Fitting a helical minibinder to a fungal carbohydrate-binding module

The surface this binder covers is a patch of strands and loops, where an exposed phenylalanine, a proline and several aliphatic side chains lie among polar and positively charged groups. It belongs to a carbohydrate-binding module family 13 protein from Macrolepiota fuliginosa MF-IS2.

The target sequence, which may be one domain of the protein: MKSSYLSLLAFVASALAQTQVLHPNRDSKMCLDARDRRFVNGTAVQLWPCNDTPAQELNFDFGPTAIRFGKTGFCLDATANPVDGTPMRVWECGSLPEQQWLSTVTAIGGVIQLVGTTSTKVASDLLCLDLNRSDHASGTLVQVGTCVKGMTNQIWSN

The starting binder, with 65 residues and three helices: QPKKFASEEFFADYFLKLQNKAIALARNGKRDEKEYQETLKDVEEMFKDFGQEGNIENFLAYLKL

Structure prediction before any mutation:
Amino acid sequence: MKSSYLSLLAFVASALAQTQVLHPNRDSKMCLDARDRRFVNGTAVQLWPCNDTPAQELNFDFGPTAIRFGKTGFCLDATANPVDGTPMRVWECGSLPEQQWLSTVTAIGGVIQLVGTTSTKVASDLLCLDLNRSDHASGTLVQVGTCVKGMTNQIWSN
Amino acid sequence: QPKKFASEEFFADYFLKLQNKAIALARNGKRDEKEYQETLKDVEEMFKDFGQEGNIENFLAYLKL
């Protein structure tokens, strides 16, 4: 008789996915948002008042991670050859370099660095999830920008 | 609105630099070096210190890619 039921217990213990939001610089009223709740390739990513919808519901980990919009099959995506100021998009999840991030996000704040498409040889090539303004206006597009130490427009919290 | 700096900038910078260092060492064939092992120890301590112990295995798997 095989002890296959022990294997089932081990699989249960490995489920770690968590649903969360991203707030700009600890502003808990605002969320990273898939514009108009449209989950199609190319949909814009913006700031919007937090509203408990799938447009704002994310799964990601501290450390290396994709940033998934819940169970939609879509991910936060930087495009294939991003530069400073490149706007974010929603795109079908895959093993794409433009969907690979390093996250240090906590409740008190952290940064989200693009790691899959960016050379790590020089600091000026590093791109971080970014806002080009600090007032958190509804509809502000989320972009990447050159990582700048201490820049609050590159701080995100959950 | 002009961009601003956060008071937590040193922690965020430290976190990114440490992870990027480990990735660079792994990708440049330096996994057998003392510096790599010391860097991994520092990464694991960082993950633990910030309540991210459950993500250590995922980070280590990423280094093997």

Every structure here is computed, and every statement about binding is inferred from those models, with nothing measured.

The binder's first helix lies across target strand residues L102 and Q113 and reaches the loop residues R26, T104 and K149. Its second and third helices meet the target loop carrying F62 and P64. Each step mutates the parent sequence, meaning the best design so far, and is compared with it.

What happens with F10->M, F47->V and Y62->Q, one in each binder helix? The variant is predicted to bind more weakly, and the parent sequence stays. The original rings rest against the target: F10 on K149, F47 on F62 and G63, and Y62 on P64. Without them the binder cannot be placed reliably. Losing so much aromatic surface is a plausible cause, though no single mutation can be blamed.

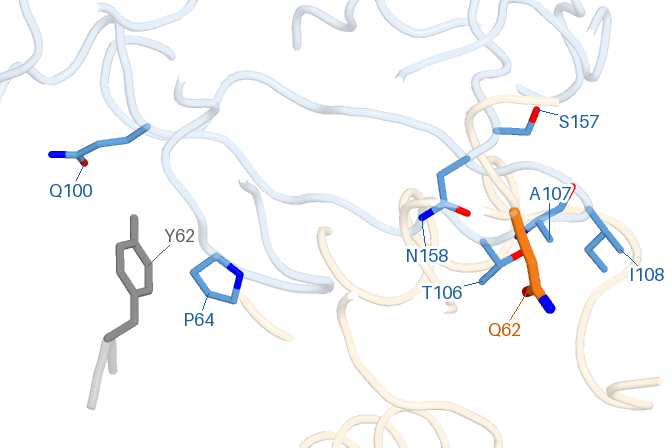
Binder Y62->Q, overlaid on the earlier pose near target P64, T106 and I108, with the old side chain gray, the new one orange and target residues blue. These views use one predicted model apiece and draw its polar contacts as dashes; the text counts only contacts that most of the models share.

How does the binder fare with K4->T in its opening loop, plus E8->D and N20->E in the first helix? It comes out behind in the prediction, and the mutations are dropped. Binder E8 forms a salt bridge with target R26, and binder N20 a hydrogen bond with target Q113, whereas the variant's pose is uncertain. A shorter acid may struggle to reach the arginine, and a new charge may sit poorly beside the glutamine, but these effects are not separated.

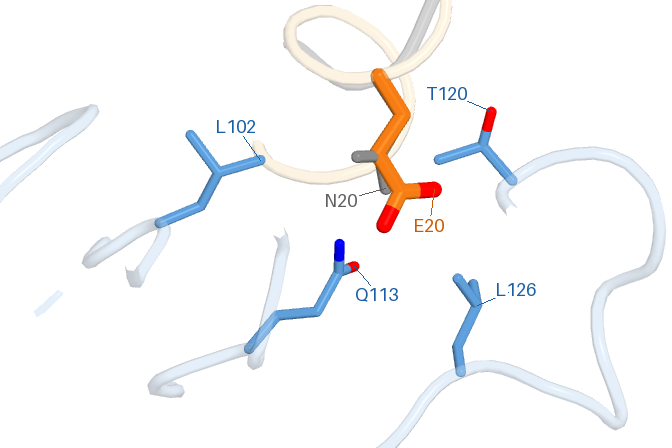
Binder N20->E, overlaid on the earlier pose, with target L102, Q113, T120 and L126.

Does K3->H, in the binder's opening loop, make a difference? It is predicted to be neutral, so the parent sequence keeps its lysine. Neither side chain holds a lasting contact with the target, which probably explains the indifference.

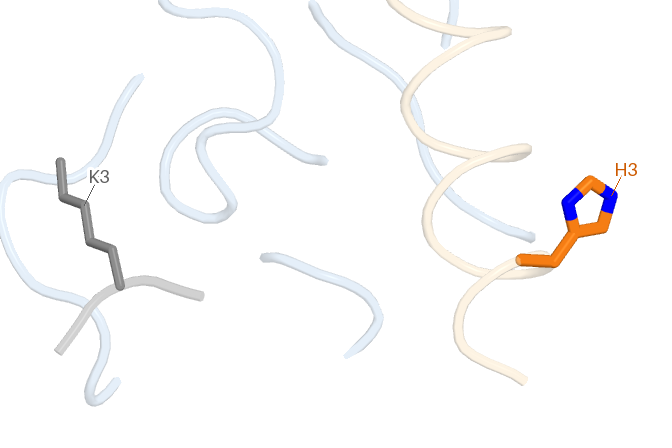
Binder K3->H, with the old binder overlaid on the new pose and no target residue near enough to draw.

What about Q1->N at the binder's N-terminus, together with Q52->Y in the third helix? The pair is expected to reduce affinity and is not kept. Binder Q1 has no stable partner, while Q52 lies against target F62, and the mutant has no dependable pose. Crowding by the bulkier tyrosine is a reasonable suspicion, although that mutation is not tested alone.

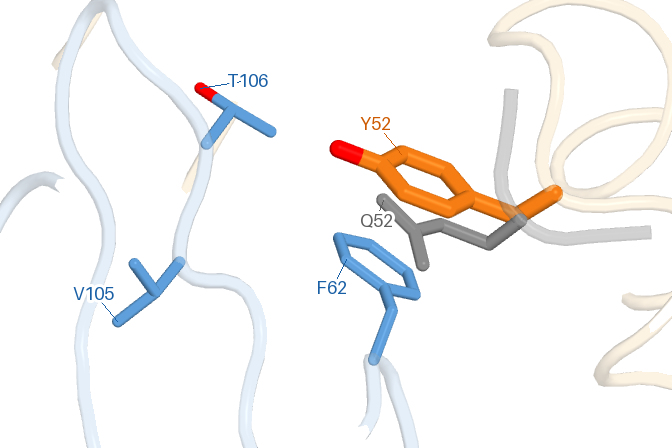
Binder Q52->Y with target F62, V105 and T106.

What does K4->S do in the binder's opening loop? The variant scores about level with the parent sequence, which stays in place. Serine, like the lysine before it, makes no persistent contact with the target, so length and charge seem to matter little here.

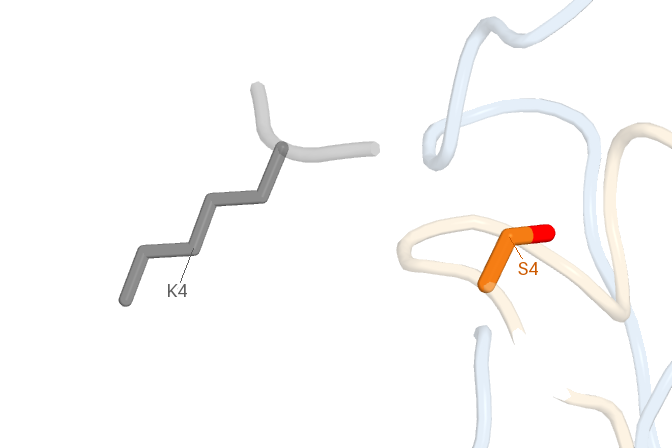
Binder K4->S, with the old binder superimposed on the new pose and the target too distant to show.

How does the binder respond to F15->S in its first helix? It is predicted to bind far more tightly, and this variant becomes the parent sequence. The old phenylalanine touches target F62 and T104. Serine keeps the contact with T104, while M46, in the binder's second helix, now settles against target F62. One reading is that the large ring stands in the way, and removing it lets the second helix close in. A hydrophobic residue can touch the target and still be a poor fit.

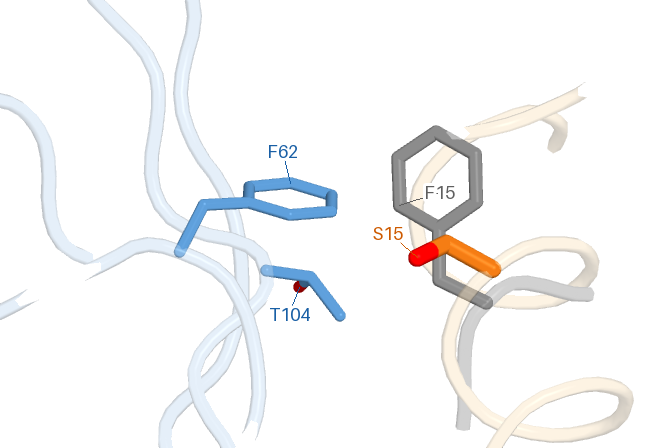
Binder F15->S with target F62 and T104.

What follows from I23->E, farther along the same helix? This mutation is predicted to be strongly deleterious, and isoleucine stays. Binder I23 leans on target L102, and with glutamate there the model finds no convincing placement. A carboxylate is costly to strip of water, and a neighboring leucine offers it nothing in return, which may account for the loss.

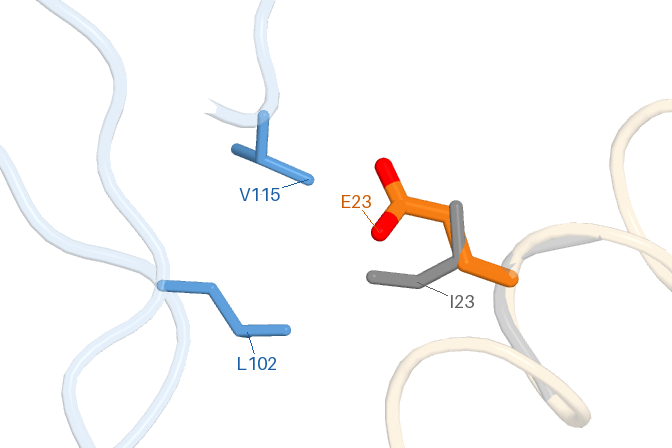
Binder I23->E, overlaid on the earlier pose, with target L102 and V115.

Where do F11->R in the first helix and F47->Y in the second leave the binder? It comes out ahead in the prediction, and both mutations are carried forward. Arginine takes over the contact with target I108, and tyrosine remains against target F62, while binder I23 slips away from target L102. Both new side chains can preserve nonpolar packing while offering a polar tip to water. That may help, but the contacts do not show why the pair wins or which mutation matters more.

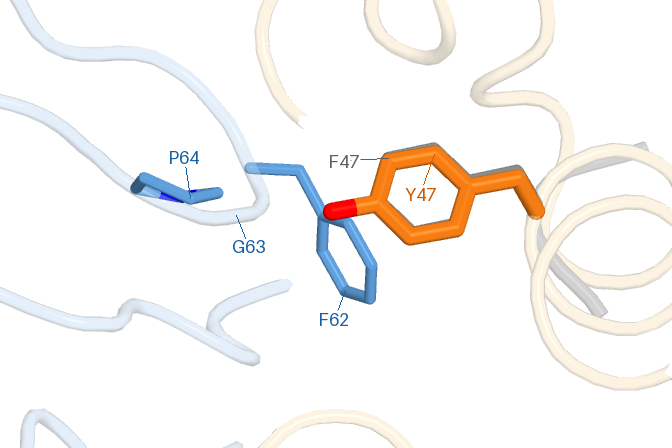
Binder F47->Y with target F62, G63 and P64.

What is the effect of L16->F, in the middle of the binder's first helix? The variant scores below the parent sequence and is set aside. Leucine nestles among target L102, T104, V111 and Q113. Phenylalanine keeps V111 and Q113 but trades L102 and T104 for target L126 and C147. The larger, flatter side chain apparently has to point elsewhere, giving up a spot that suits the branched leucine.

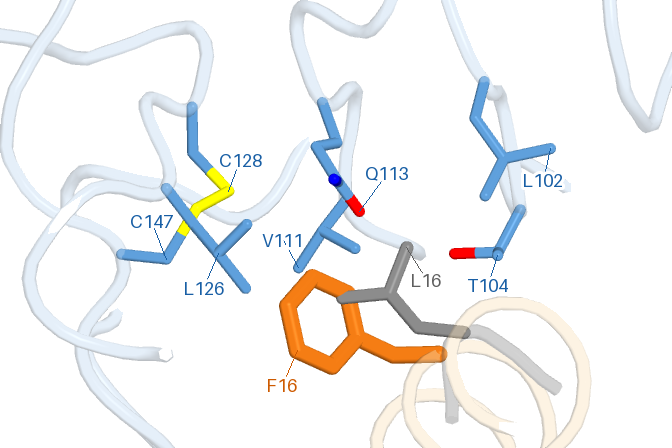
Binder L16->F with target L102, T104, V111, Q113, L126 and C147.

And F10->D, near the start of that helix? This mutation is expected to enhance affinity, and it joins the parent sequence. By this stage binder F10 no longer holds a consistent contact with the target, whereas aspartate forms a salt bridge with target K149. The gain probably comes from replacing an idle hydrophobic ring with a charge that complements its neighbor.

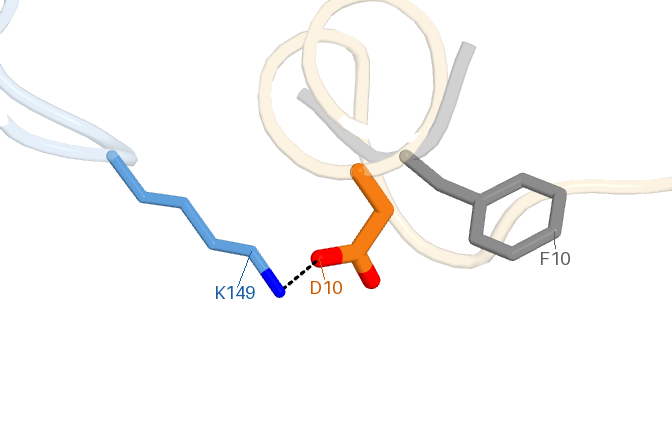
Binder F10->D with target K149.

How do Y47->L and F50->R, both in the binder's second helix, work together? The variant falls far behind in the prediction, so both rings stay. The old and new side chains all touch target F62, which means the contacts alone do not explain the drop. Aromatic rings may enclose that phenylalanine more snugly than leucine and arginine can, though each mutation's share is unknown.

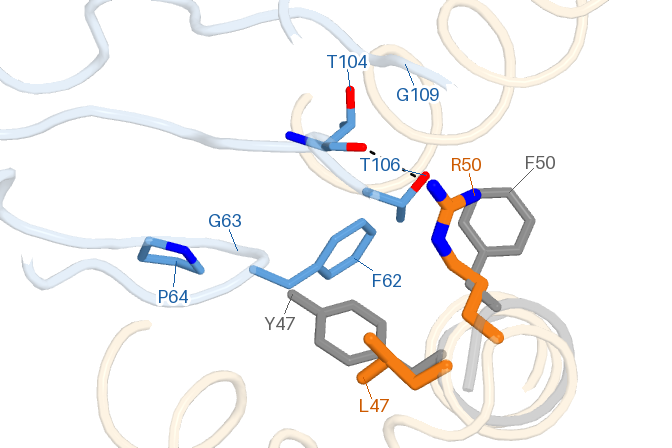
Binder F50->R and Y47->L with target F62, G63, P64 and T104.

Does R27->K, late in the binder's first helix, change anything? Predicted affinity is about the same, and the parent sequence is retained. Arginine donates a hydrogen bond to the backbone of target V115, while lysine finds no regular partner. The bond seems to be worth little, perhaps because water can readily replace it.

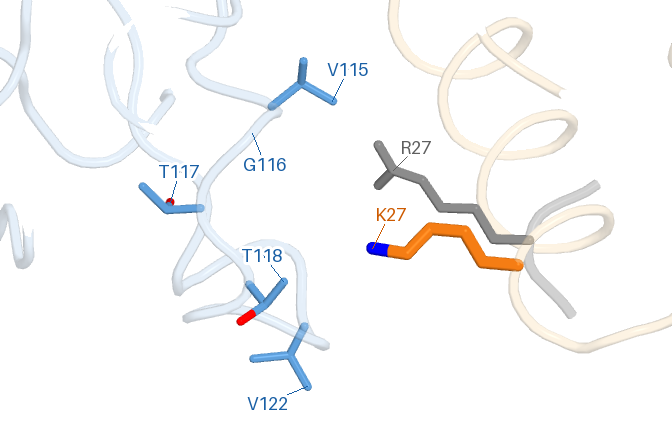
Binder R27->K with target V115, G116, T117 and T118.

What does Y47->I do on its own in the second helix? The binder is predicted to bind much more weakly, and tyrosine is kept. Where the ring sits firmly against target F62, isoleucine only grazes it. Binder N58 gains a hydrogen bond to the backbone of target P64, evidently without making up the difference. This isolated change suggests that the position needs the reach and broad face of an aromatic side chain.

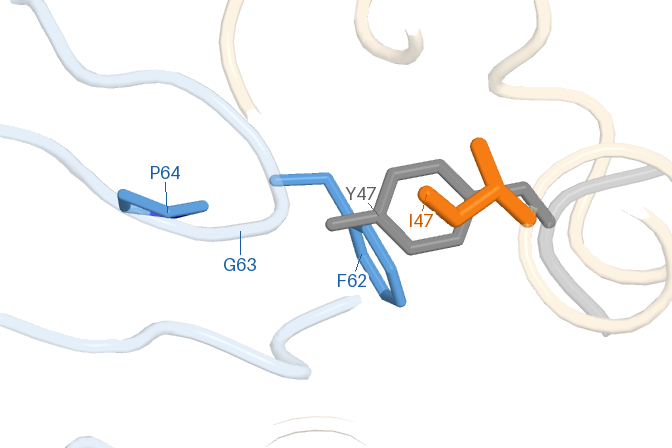
Binder Y47->I with target F62, G63 and P64.

How does I23->Y fare in the binder's first helix? It comes out roughly even in the prediction and is not adopted. Isoleucine is back against target L102 in the current parent sequence, and tyrosine gives up that contact without forming another. Since the contact appears dispensable, the earlier penalty for glutamate more likely reflects its charge than the absence of isoleucine.

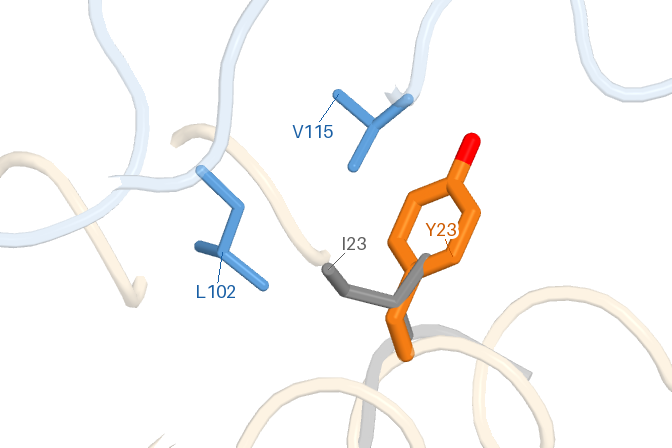
Binder I23->Y with target L102 and V115.

What comes of R27->Q in the same helix? The mutation is predicted to be neutral, and arginine remains. Glutamine loses the hydrogen bond to the backbone of target V115, as lysine does, and also removes the positive charge. Neither feature appears important at this position.

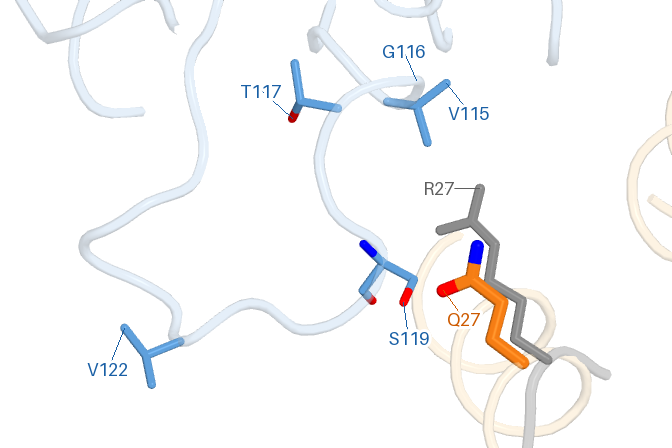
Binder R27->Q with target V115, G116, T117 and S119.

What happens with E8->P in the first helix, F59->Y in the third and L65->Q at the binder's C-terminus? The combination is predicted to be beneficial and becomes the parent sequence. Glutamate's salt bridge with target R26 and its packing against target I108 give way to a proline that only brushes R26, I108 and G109. Tyrosine keeps the old ring's contact with target P64, and binder N58 gains a hydrogen bond to that residue's backbone. Binder position 65 has no settled contact before or after. Proline is often comfortable near the start of a helix, which may offset the lost salt bridge, but the credit cannot be divided among the mutations.

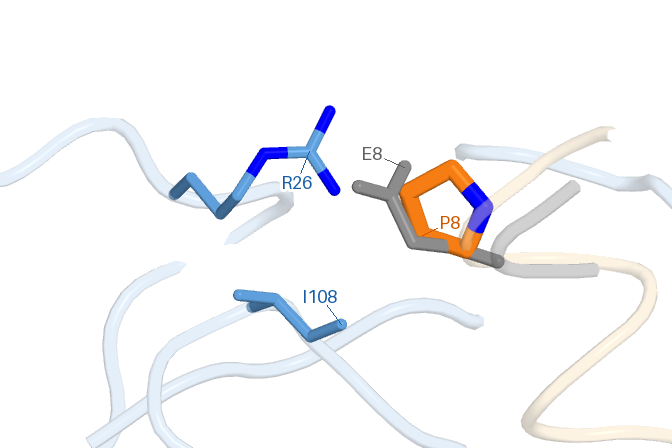
Binder E8->P with target R26 and I108.

That variant is the best design overall. It carries E8->P, F10->D, F11->R, F15->S, F47->Y, F59->Y and L65->Q, scores far above the starting binder, and has a confidently predicted interface.

Its sequence: QPKKFASPEDRADYSLKLQNKAIALARNGKRDEKEYQETLKDVEEMYKDFGQEGNIENYLAYLKQ

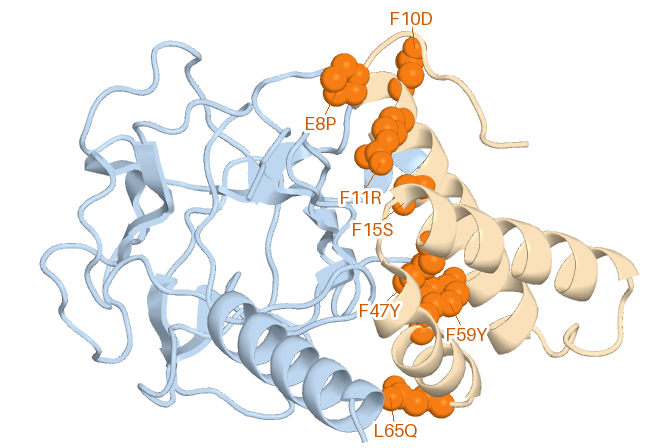
The whole final complex, with the target pale blue, the binder pale orange and the side chains that differ from the start as orange spheres.

The predictions favor a binder that meets the target's F62 and P64 with aromatic rings. Binder Y47 and F50, joined by M46 and Q52, gather around target F62, and the evidence for needing a ring is clearest at position 47. Binder Y59 and Y62 cover target P64, while binder N58 hydrogen-bonds to its backbone.

Along the first helix, the models prefer a small side chain at binder position 15, beside target T104, and leucine at 16, among target L102, T104, V111 and Q113. Acidic residues at binder positions 10 and 13 pair with target K149. In the best design, binder R11 and N20 add hydrogen bonds to target T106 and Q113 respectively, though neither position is tested alone. Binder positions 3, 4 and 27 appear tolerant.

On the binder, the predictions argue against a bulky ring at 15 or 16, a negative charge at 23, and an aliphatic replacement for the ring at 47.